The target is a Bacteroidota protein, the cytotoxic translational repressor of a toxin-antitoxin stability system: MSFEVVITPVFKKLFKKLTKKYPSLKNELEVLIEKLSEEPDFGIPLGQNLYKIRISISSKNRGKSGGARVISFMLRREEEVYLVYIYDKSELDNLTKDEINSIIIELGLK

The starting binder is an antibody Fv: VH: QVQLVETGGGLVQPGGSLRLSCEASEILLENYFMTWVRQAPGKGLEWVSLITDTGDTFLSDSLKGRFTVSRDNSKNTMNLEMNSLRAGDTAVYYCARVDIDEPSGIDVWGQGTTVTVSS VL: AIQLTQSPSSLSASVGDRVTITCQATHDIGNALNWYQQKPGKAPKLLIYDASNLYTGVPSRFSGSGFGTTFTFTISSLQPEDIATYFCHQSYSLPYIFGPGTKVEIK

Predicted starting complex, target first:
């Protein structure tokens, strides 16, 4: 079964900014989209259909930064996975559950 | 210091049921992601289940339908209900705290409780 | 699912020796690889998280490195109390997968 991976407006804006800094992220996202279409619950569950996925940043993987993080929202009934947020771990601490939920509500996903 | 204590292990016949409990001191379990990990005699570690701070549960695919993980916030406990037990379920069962934000390791482990399924 | 292998499966070394253990993942897991020490009859203890970060209270002779699919755990100067089995663990996605372990013994 194949899920549709939907790039949300919030994600697209953040991803564009990050790929200017880290061009290698384009390839990493393509791999992730293919993975998510086959495994929509991939990553570490945060609860309430949210998942956190670590993405490598090849140009900076020599240190403590840990790469980028993607937040996905999986709707099993609709067979859809929404890419909701992306951030560079070295520049932003983890989002809280409340912050993620606010983004989900703003996107009209619940 | 933070401690996790498992109870409820014992000897049981195949097809039997057992309920494990994990009680925490000095933390509220509801604030953390918690996991069960088991280790068969002389073998490696095998992930069993996870419960999130919001109460969502996840189990290893091979254990779905037989095991259930739950949390009782009023008693500050996590529980593992095990049904239709088999010889392959013989193991030491550890409850443990998971920090999936950062760091991502399993940083607090209980002492384990032994489950033996013997025919 | 992601699989982990470890090498060697066991080793024997003298006090003061440098010990190196390798963990291989079947998938790119970034830095989401952790290392545990387990002594006989005891629960595992976290030593290294996210490939290279030393957990609180862990002696500085322990270190880790790696990214992607290949990870290395090092004891810079083996001590008698380091006799144990060492496991890697991927925390990239569920199901969590643990490596098969490496037994470390003193000659």
């Amino acid at each position: 079964m194949s899920f549709e991976v939907v790039i949300t407006p919030v994600f697209k804006k953040l991803f564009k900014k990050l790929t200017k800094k880290y061009p290698s992220l384009k390839n990493e996202l393509e791999v992730l989209i293919e993975k998510l279409s086959e495994e929509p619950d991939f990553g570490i569950p945060l609860g309430q259909n949210l998942y956190k996925i670590r993405i490598s940043i090849s140009s900076k993987n020599r240190g403590k930064s840990g790469g980028a993080r993607v937040i996905s929202f999986m709707l099993r009934r609709e067979e859809e996975v929404y890419l909701v947020y992306i951030y560079d771990k070295s520049e932003l601490d983890n989002l809280t559950k409340d912050e993620i939920n606010s983004i989900i509500i703003e996107l009209g996903l619940k | 210091q933070v401690q996790l204590v498992e109870t409820g292990g014992g000897l049981v016949q195949p097809g039997g049921s057992l309920r494990l409990s994990c009680e925490a001191s000095e933390i509220l379990l509801e604030n953390y992601f918690m996991t069960w990990v088991r280790q068969a005699p002389g073998k490696g570690l095998e992930w069993v289940s996870l419960i999130t701070d919001t109460g969502d549960t996840f189990l290893s695919d091979s254990l779905k339908g037989r095991f259930t993980v739950s949390r009782d916030n009023s008693k500050n406990t996590m529980n593992l209900e095990m049904n239709s037990l088999r010889a392959g379920d013989t193991a030491v069962y550890y409850c443990a705290r998971v920090d999936i934000d950062e760091p991502s390791g399993i940083d607090v482990w209980g002492q384990g409780t032994t489950v033996t399924v013997s025919s | 699912a992601i699989q982990l292998t470890q090498s060697p499966s066991s080793l024997s070394a003298s006090v003061g020796d440098r010990v190196t253990i390798t963990c291989q993942a079947t998938h790119d897991i970034g830095n989401a690889l952790n290392w545990y020490q387990q002594k006989p009859g005891k629960a595992p203890k976290l030593l290294i998280y996210d490939a290279s970060n030393l957990y609180t209270g862990v002696p500085s002779r322990f270190s880790g490195s790696g990214f992607g699919t290949t990870f290395t755990f090092t004891i810079s100067s083996l001590q008698p109390e380091d006799i144990a089995t060492y496991f890697c663990h991927q925390s990239y996605s569920l199901p969590y997968i643990f490596g098969p372990g490496t037994k470390v013994e003193i000659k």

Numbering runs sequentially along each chain and follows no antibody scheme. Every structure here, and every verdict on whether binding rises, falls or holds, is computed rather than measured.

One part of the site, target Phe42 to Gln48, offers mostly hydrophobic side chains and accessible backbone to the heavy CDR loops and CDR-L3. Another is positively charged: target Arg54 meets light Asn31, Ala32 and Asp50 and heavy Ser104, while target Lys52 and Lys97 pair with heavy Asp101 and Asp53, respectively. Each variant is built on and compared with the reference, the best design so far.

Problem. Heavy Glu102, in CDR-H3, only grazes target Lys89. Is predicted binding worse or better with heavy E102L?

Solution. Far worse, and the variant cannot be placed reliably on the target. So slight a contact hardly explains the loss, though glutamate's charge may complement this basic surface from a distance. The starting design remains the reference.

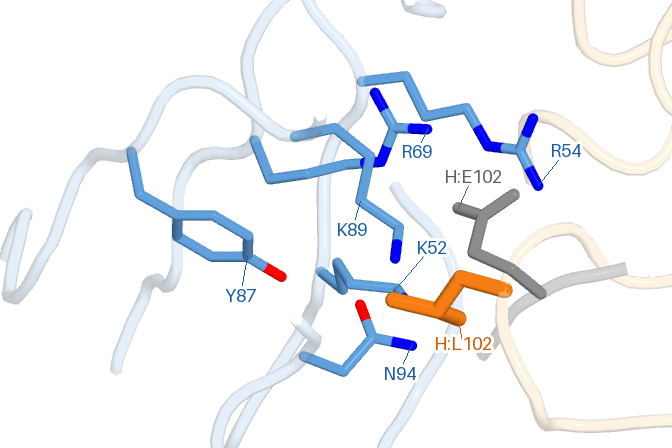
Heavy E102L is laid onto the reference pose, with the old side chain gray, the new one orange, and target residues including Lys52, Lys89 and Asn94 blue. Each close-up shows one of several predicted models, with close polar atoms joined by dashes; the text counts only contacts that most of the models share.

Problem. Heavy Ser104 in CDR-H3 hydrogen-bonds to target Arg54, and light Ala32 in CDR-L1 rests against it. Is the variant with heavy S104V and light A32S predicted to be the better binder?

Solution. No, it is predicted worse, with an uncertain pose, and is dropped. Valine lacks the hydroxyl that bonded to the arginine, a plausible cost, but either replacement could be responsible.

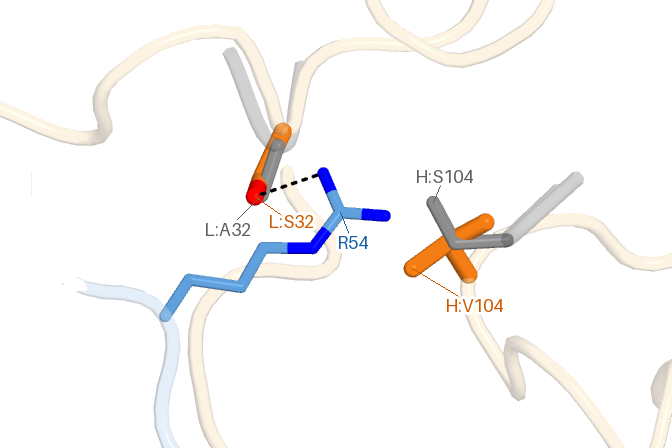
Light A32S and heavy S104V are shown with target Arg54.

Problem. Heavy Glu102 brushes target Lys89, and light Asp50 in CDR-L2 forms a salt bridge with target Arg54. If your budget covers only predicted improvements, does heavy E102D with light D50E qualify?

Solution. It doesn't; predicted binding goes down, and no dependable pose emerges. Both charges survive, suggesting that side-chain length matters at one or both positions. The reference stands.

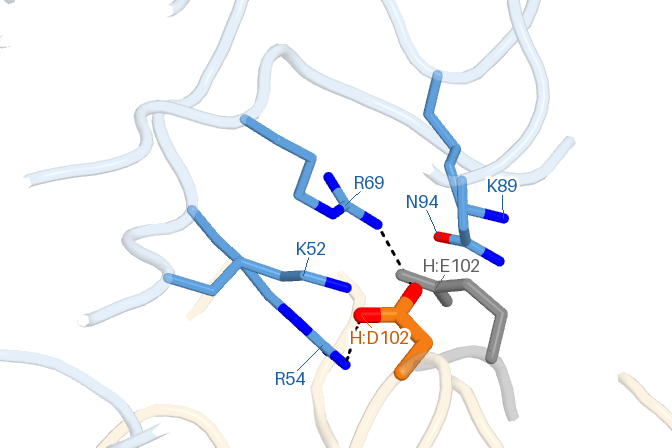
Heavy E102D is shown with target Lys52, Arg54, Arg69, Lys89 and Asn94.

Problem. Light Ala32 sets its methyl group against target Arg54. Is light A32Q expected to keep, gain or lose binding?

Solution. It is expected to lose a great deal and is discarded. Its contacts are uncertain, but both this and the earlier serine variant fit a tight space suited to a small nonpolar residue.

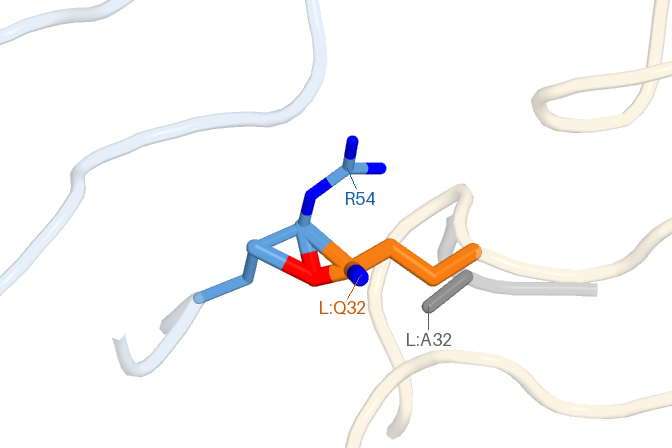
Light A32Q is shown beside target Arg54.

Problem. In CDR-L3, light Tyr92 touches target Phe42, and light Ser93 touches target Phe42 and Gly43. Does light Y92F with light S93R retain less predicted affinity than the reference?

Solution. Yes, it is predicted to retain less, and neither replacement is kept. Arginine may be too bulky beside the target backbone, but the pose is unreliable and tyrosine's lost hydroxyl cannot be assessed separately.

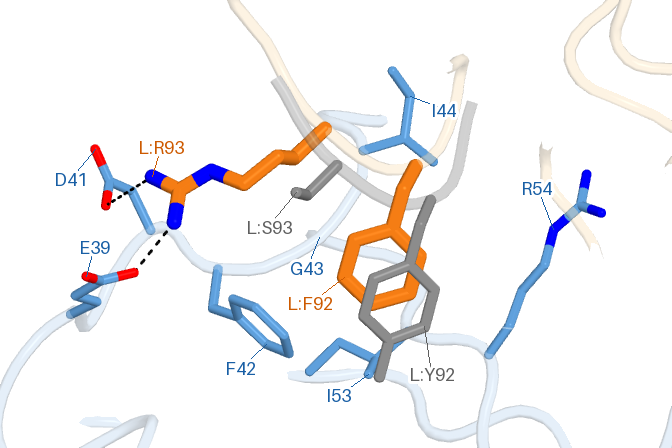
Light Y92F and S93R appear with target residues including Asp41, Phe42 and Gly43.

Problem. Light Ser93 lies against target Phe42 and Gly43. Is predicted binding worse or better with light S93T?

Solution. Better, and this variant becomes the reference. Light Thr93 keeps both contacts and adds a hydrogen bond to the backbone of target Gly43. Its branching methyl group may hold the hydroxyl in a useful orientation.

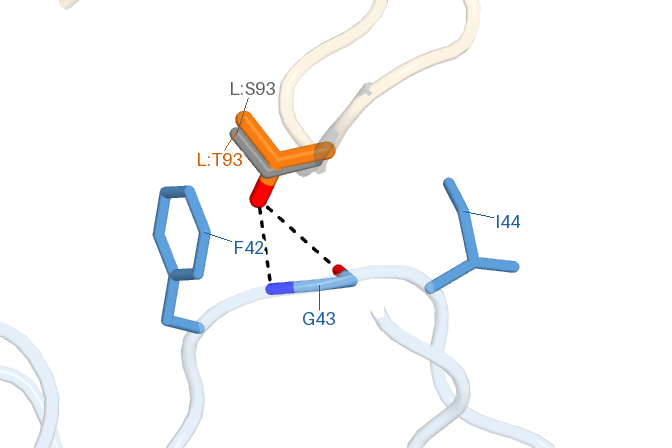
Light S93T is shown with target Phe42, Gly43 and Ile44.

Problem. Heavy Phe33 in CDR-H1 contacts target Leu46, and heavy Asp53 in CDR-H2 forms a salt bridge with target Lys97. Is the variant with heavy F33Y and D53A predicted to bind better?

Solution. No, it is predicted comparable, so the reference stays. Heavy Tyr33 still contacts target Leu46 and adds a hydrogen bond to its backbone. Heavy Ala53 scarcely reaches target Lys97, which now meets heavy Thr54. These gains may offset the lost salt bridge.

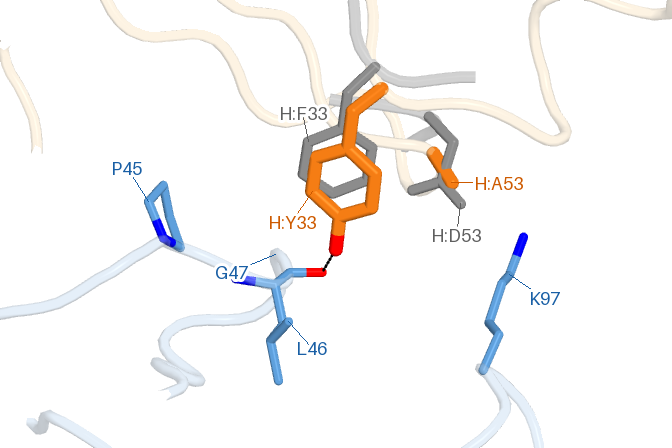
Heavy F33Y and D53A appear with target Pro45, Leu46, Gly47 and Lys97.

Problem. Light Asn31, in CDR-L1, hydrogen-bonds to target Arg54. If you can afford only variants predicted to improve binding, does light N31R qualify?

Solution. It doesn't; predicted binding falls sharply, leaving no trustworthy pose. Placing a long, positive side chain beside the target's arginine probably causes repulsion or crowding. The asparagine stays.

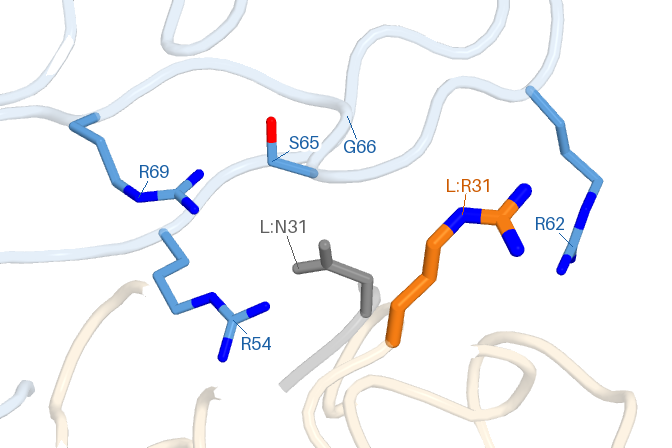
Light N31R is shown with target residues including Arg54, Arg62 and Arg69.

Problem. Heavy Phe58 in CDR-H2 rests on target Pro45, while light Tyr92 now touches target Phe42 and Arg54. Should we expect heavy F58Y with light Y92L to keep, gain or lose binding?

Solution. A gain is expected, and both replacements enter the reference. Heavy Tyr58 stays on target Pro45, and light Leu92 keeps target Phe42 but loses Arg54 in this model. Aromatic rings suit proline, and leucine suits phenylalanine, yet the contacts neither explain the gain nor assign it to one replacement.

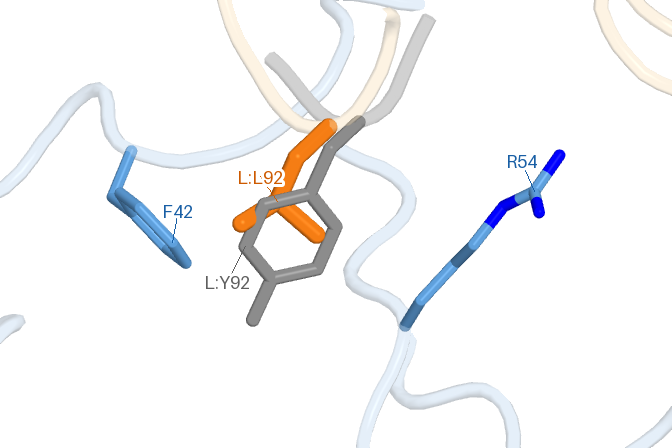
Light Y92L is shown with target Phe42 and Arg54.

Problem. Light Asn31 still hydrogen-bonds to target Arg54. Does light N31D retain less predicted affinity than the reference?

Solution. No, it is predicted to retain about the same, and is not adopted. Light Asp31 turns the hydrogen bond into a salt bridge. With light Asp50 already pairing with that arginine, another charge may only repay the cost of shedding its water.

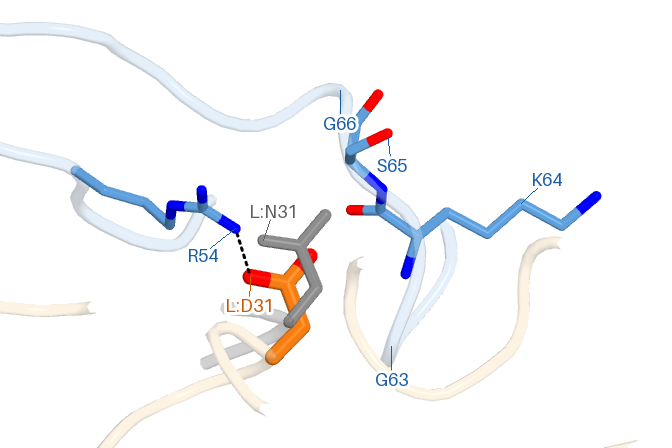
Light N31D appears with target Arg54 and the loop from Gly63 to Gly66.

Problem. Heavy Ile100 in CDR-H3 sits against target Ile44, and light Ser52 in CDR-L2 grazes target Gly63. Is predicted binding worse or better with heavy I100Y and light S52N?

Solution. Neither; it is essentially unchanged, and the reference stands. Heavy Tyr100 contacts target Leu46 and Lys52 and hydrogen-bonds to target Asn94 and the Leu95 backbone. However, target Ile44 loses its contacts with both this position and light Tyr96, and light Asn52 finds no lasting partner. The gains and losses may cancel.

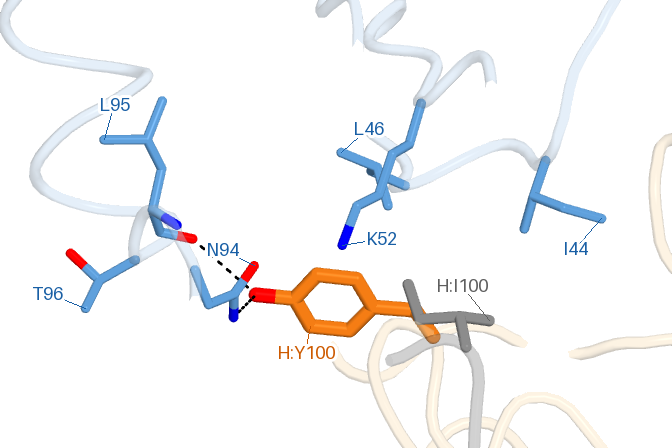
Heavy I100Y is shown with target residues including Ile44, Leu46, Lys52, Asn94 and Leu95.

Problem. Heavy Asp56, in CDR-H2, lies against target Gly47 and hydrogen-bonds to the backbone of target Gln48. Is heavy D56T predicted to give the better binder?

Solution. No, it is predicted far worse, with an unresolved pose, and is discarded. Threonine branches close to its backbone and may be unable to reproduce the carboxylate's fit.

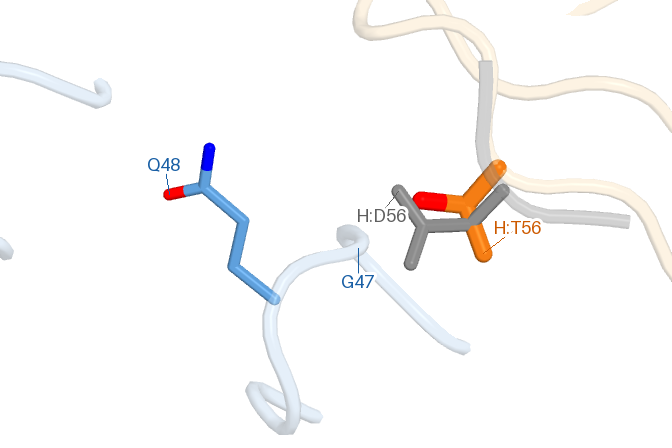
Heavy D56T is shown with target Gly47 and Gln48.

Problem. Light Asn53, in CDR-L2, just reaches target Ser65. Does light N53T qualify for a budget reserved for predicted gains?

Solution. It doesn't; predicted binding is about flat, so the asparagine stays. Light Thr53 makes no consistent target contact, and there was probably little to lose.

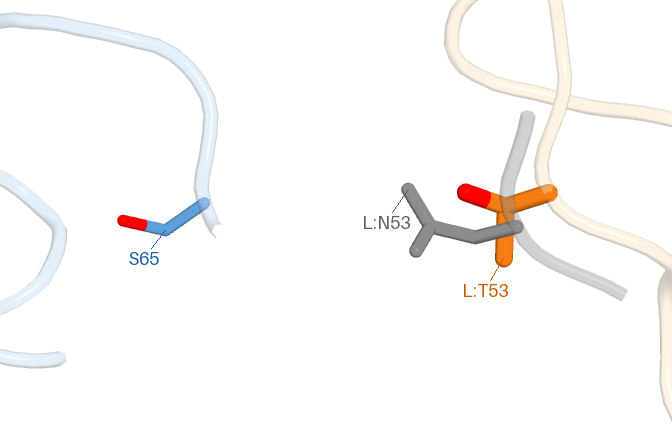
Light N53T is shown with target Ser65.

Problem. In CDR-H2, heavy Leu50 brushes target Pro45, and heavy Asp53 pairs with target Lys97. Would heavy L50R with heavy D53Y be expected to keep, gain or lose binding?

Solution. A large loss is expected, no convincing pose emerges, and both are dropped. Removing heavy Asp53 was tolerated in an earlier pair, so burying arginine's charge or adding tyrosine's bulk may matter more than the missing salt bridge. This variant cannot separate those causes.

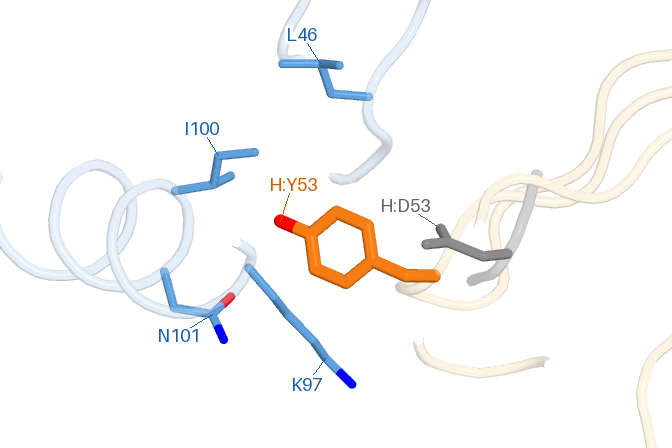
Heavy D53Y appears with target residues including Leu46 and Lys97.

Problem. Heavy Asp56 meets target Gly47 and bonds to the target's Gln48 backbone. Does heavy D56H retain less predicted affinity than the reference?

Solution. Yes, it is predicted to retain far less, and the aspartate stays. Yet heavy His56 keeps both interactions and also rests against target Gln48, while light Ser52 gains a hydrogen bond to the backbone of target Gly63. The contacts do not explain the loss. Together with the threonine result, it suggests that aspartate's charge or compact shape matters.

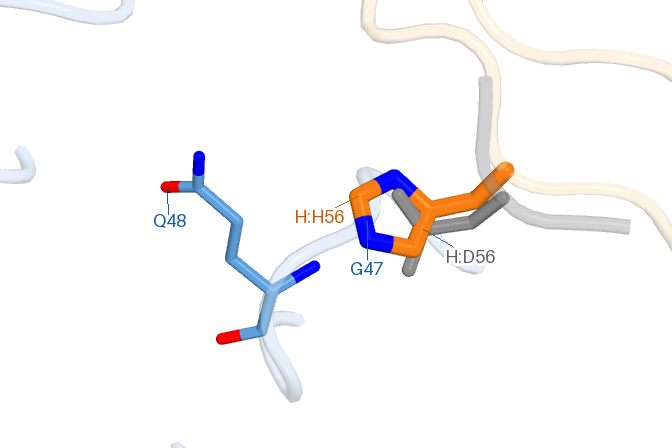
Heavy D56H is shown with target Gly47 and Gln48.

Problem. Heavy Thr52, in CDR-H2, presses against target Leu46. Is predicted binding worse or better with heavy T52V?

Solution. Better, and the replacement is kept. Heavy Val52 only skims target Pro45, Leu46 and Gly47, but heavy Leu50 now settles on target Pro45 and light Asn53 on target Lys64. Exchanging a hydroxyl for a methyl group near this hydrophobic strand may let the whole binder seat differently.

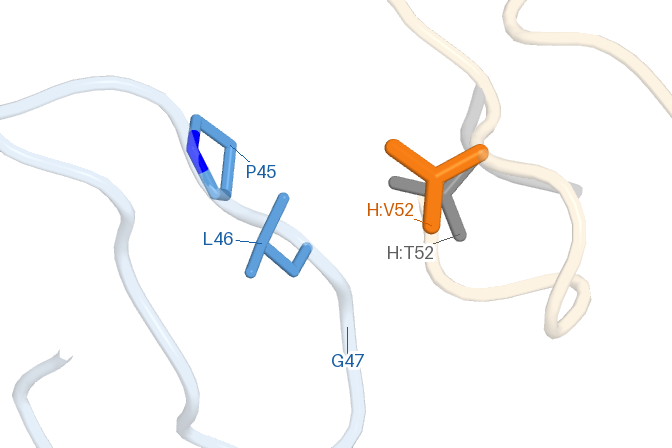
Heavy T52V is shown with target Pro45, Leu46 and Gly47.

The best design overall carries heavy T52V and F58Y with light Y92L and S93T. It is predicted to bind far better than the start, and its interface is modelled with confidence.

Its sequence is: VH: QVQLVETGGGLVQPGGSLRLSCEASEILLENYFMTWVRQAPGKGLEWVSLIVDTGDTYLSDSLKGRFTVSRDNSKNTMNLEMNSLRAGDTAVYYCARVDIDEPSGIDVWGQGTTVTVSS VL: AIQLTQSPSSLSASVGDRVTITCQATHDIGNALNWYQQKPGKAPKLLIYDASNLYTGVPSRFSGSGFGTTFTFTISSLQPEDIATYFCHQSLTLPYIFGPGTKVEIK

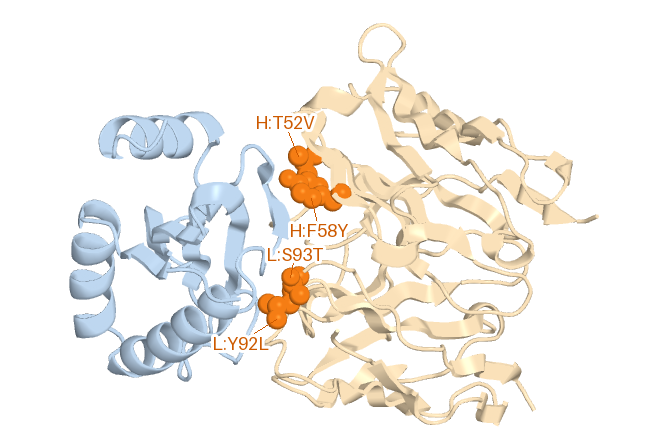
The final complex shows the target in pale blue, the binder in pale orange, and side chains that differ from the start as orange spheres.

The predictions favor a largely hydrophobic cover for target Phe42 to Leu46. Light Leu92 meets target Phe42; heavy Ile100 and light Tyr96 meet target Ile44; heavy Leu50, heavy Tyr58 and light Leu94 meet target Pro45; and heavy Phe33 meets target Leu46. Valine is preferred to threonine nearby at heavy position 52. Short polar side chains, light Thr93 and heavy Asp56, bond to the target backbone at either end.

On the basic surface, the predictions favor acidic or neutral polar partners. Target Arg54 takes light Asp50, heavy Ser104 and either asparagine or aspartate at light position 31, with the small light Ala32 alongside. Heavy Asp101 pairs with target Lys52 and Lys89, and heavy Glu102 is worth keeping despite its slight contact. The salt bridge to target Lys97 appears more negotiable.

The predictions argue against arginine at light position 31, glutamine at light 32, leucine at heavy 102, and threonine or histidine at heavy 56. Arginine at heavy 50 or light 93 is also suspect, though each was tried only in a pair. Extra contacts alone do not ensure better predicted binding, and the two single replacements that improve it each change a side chain only subtly.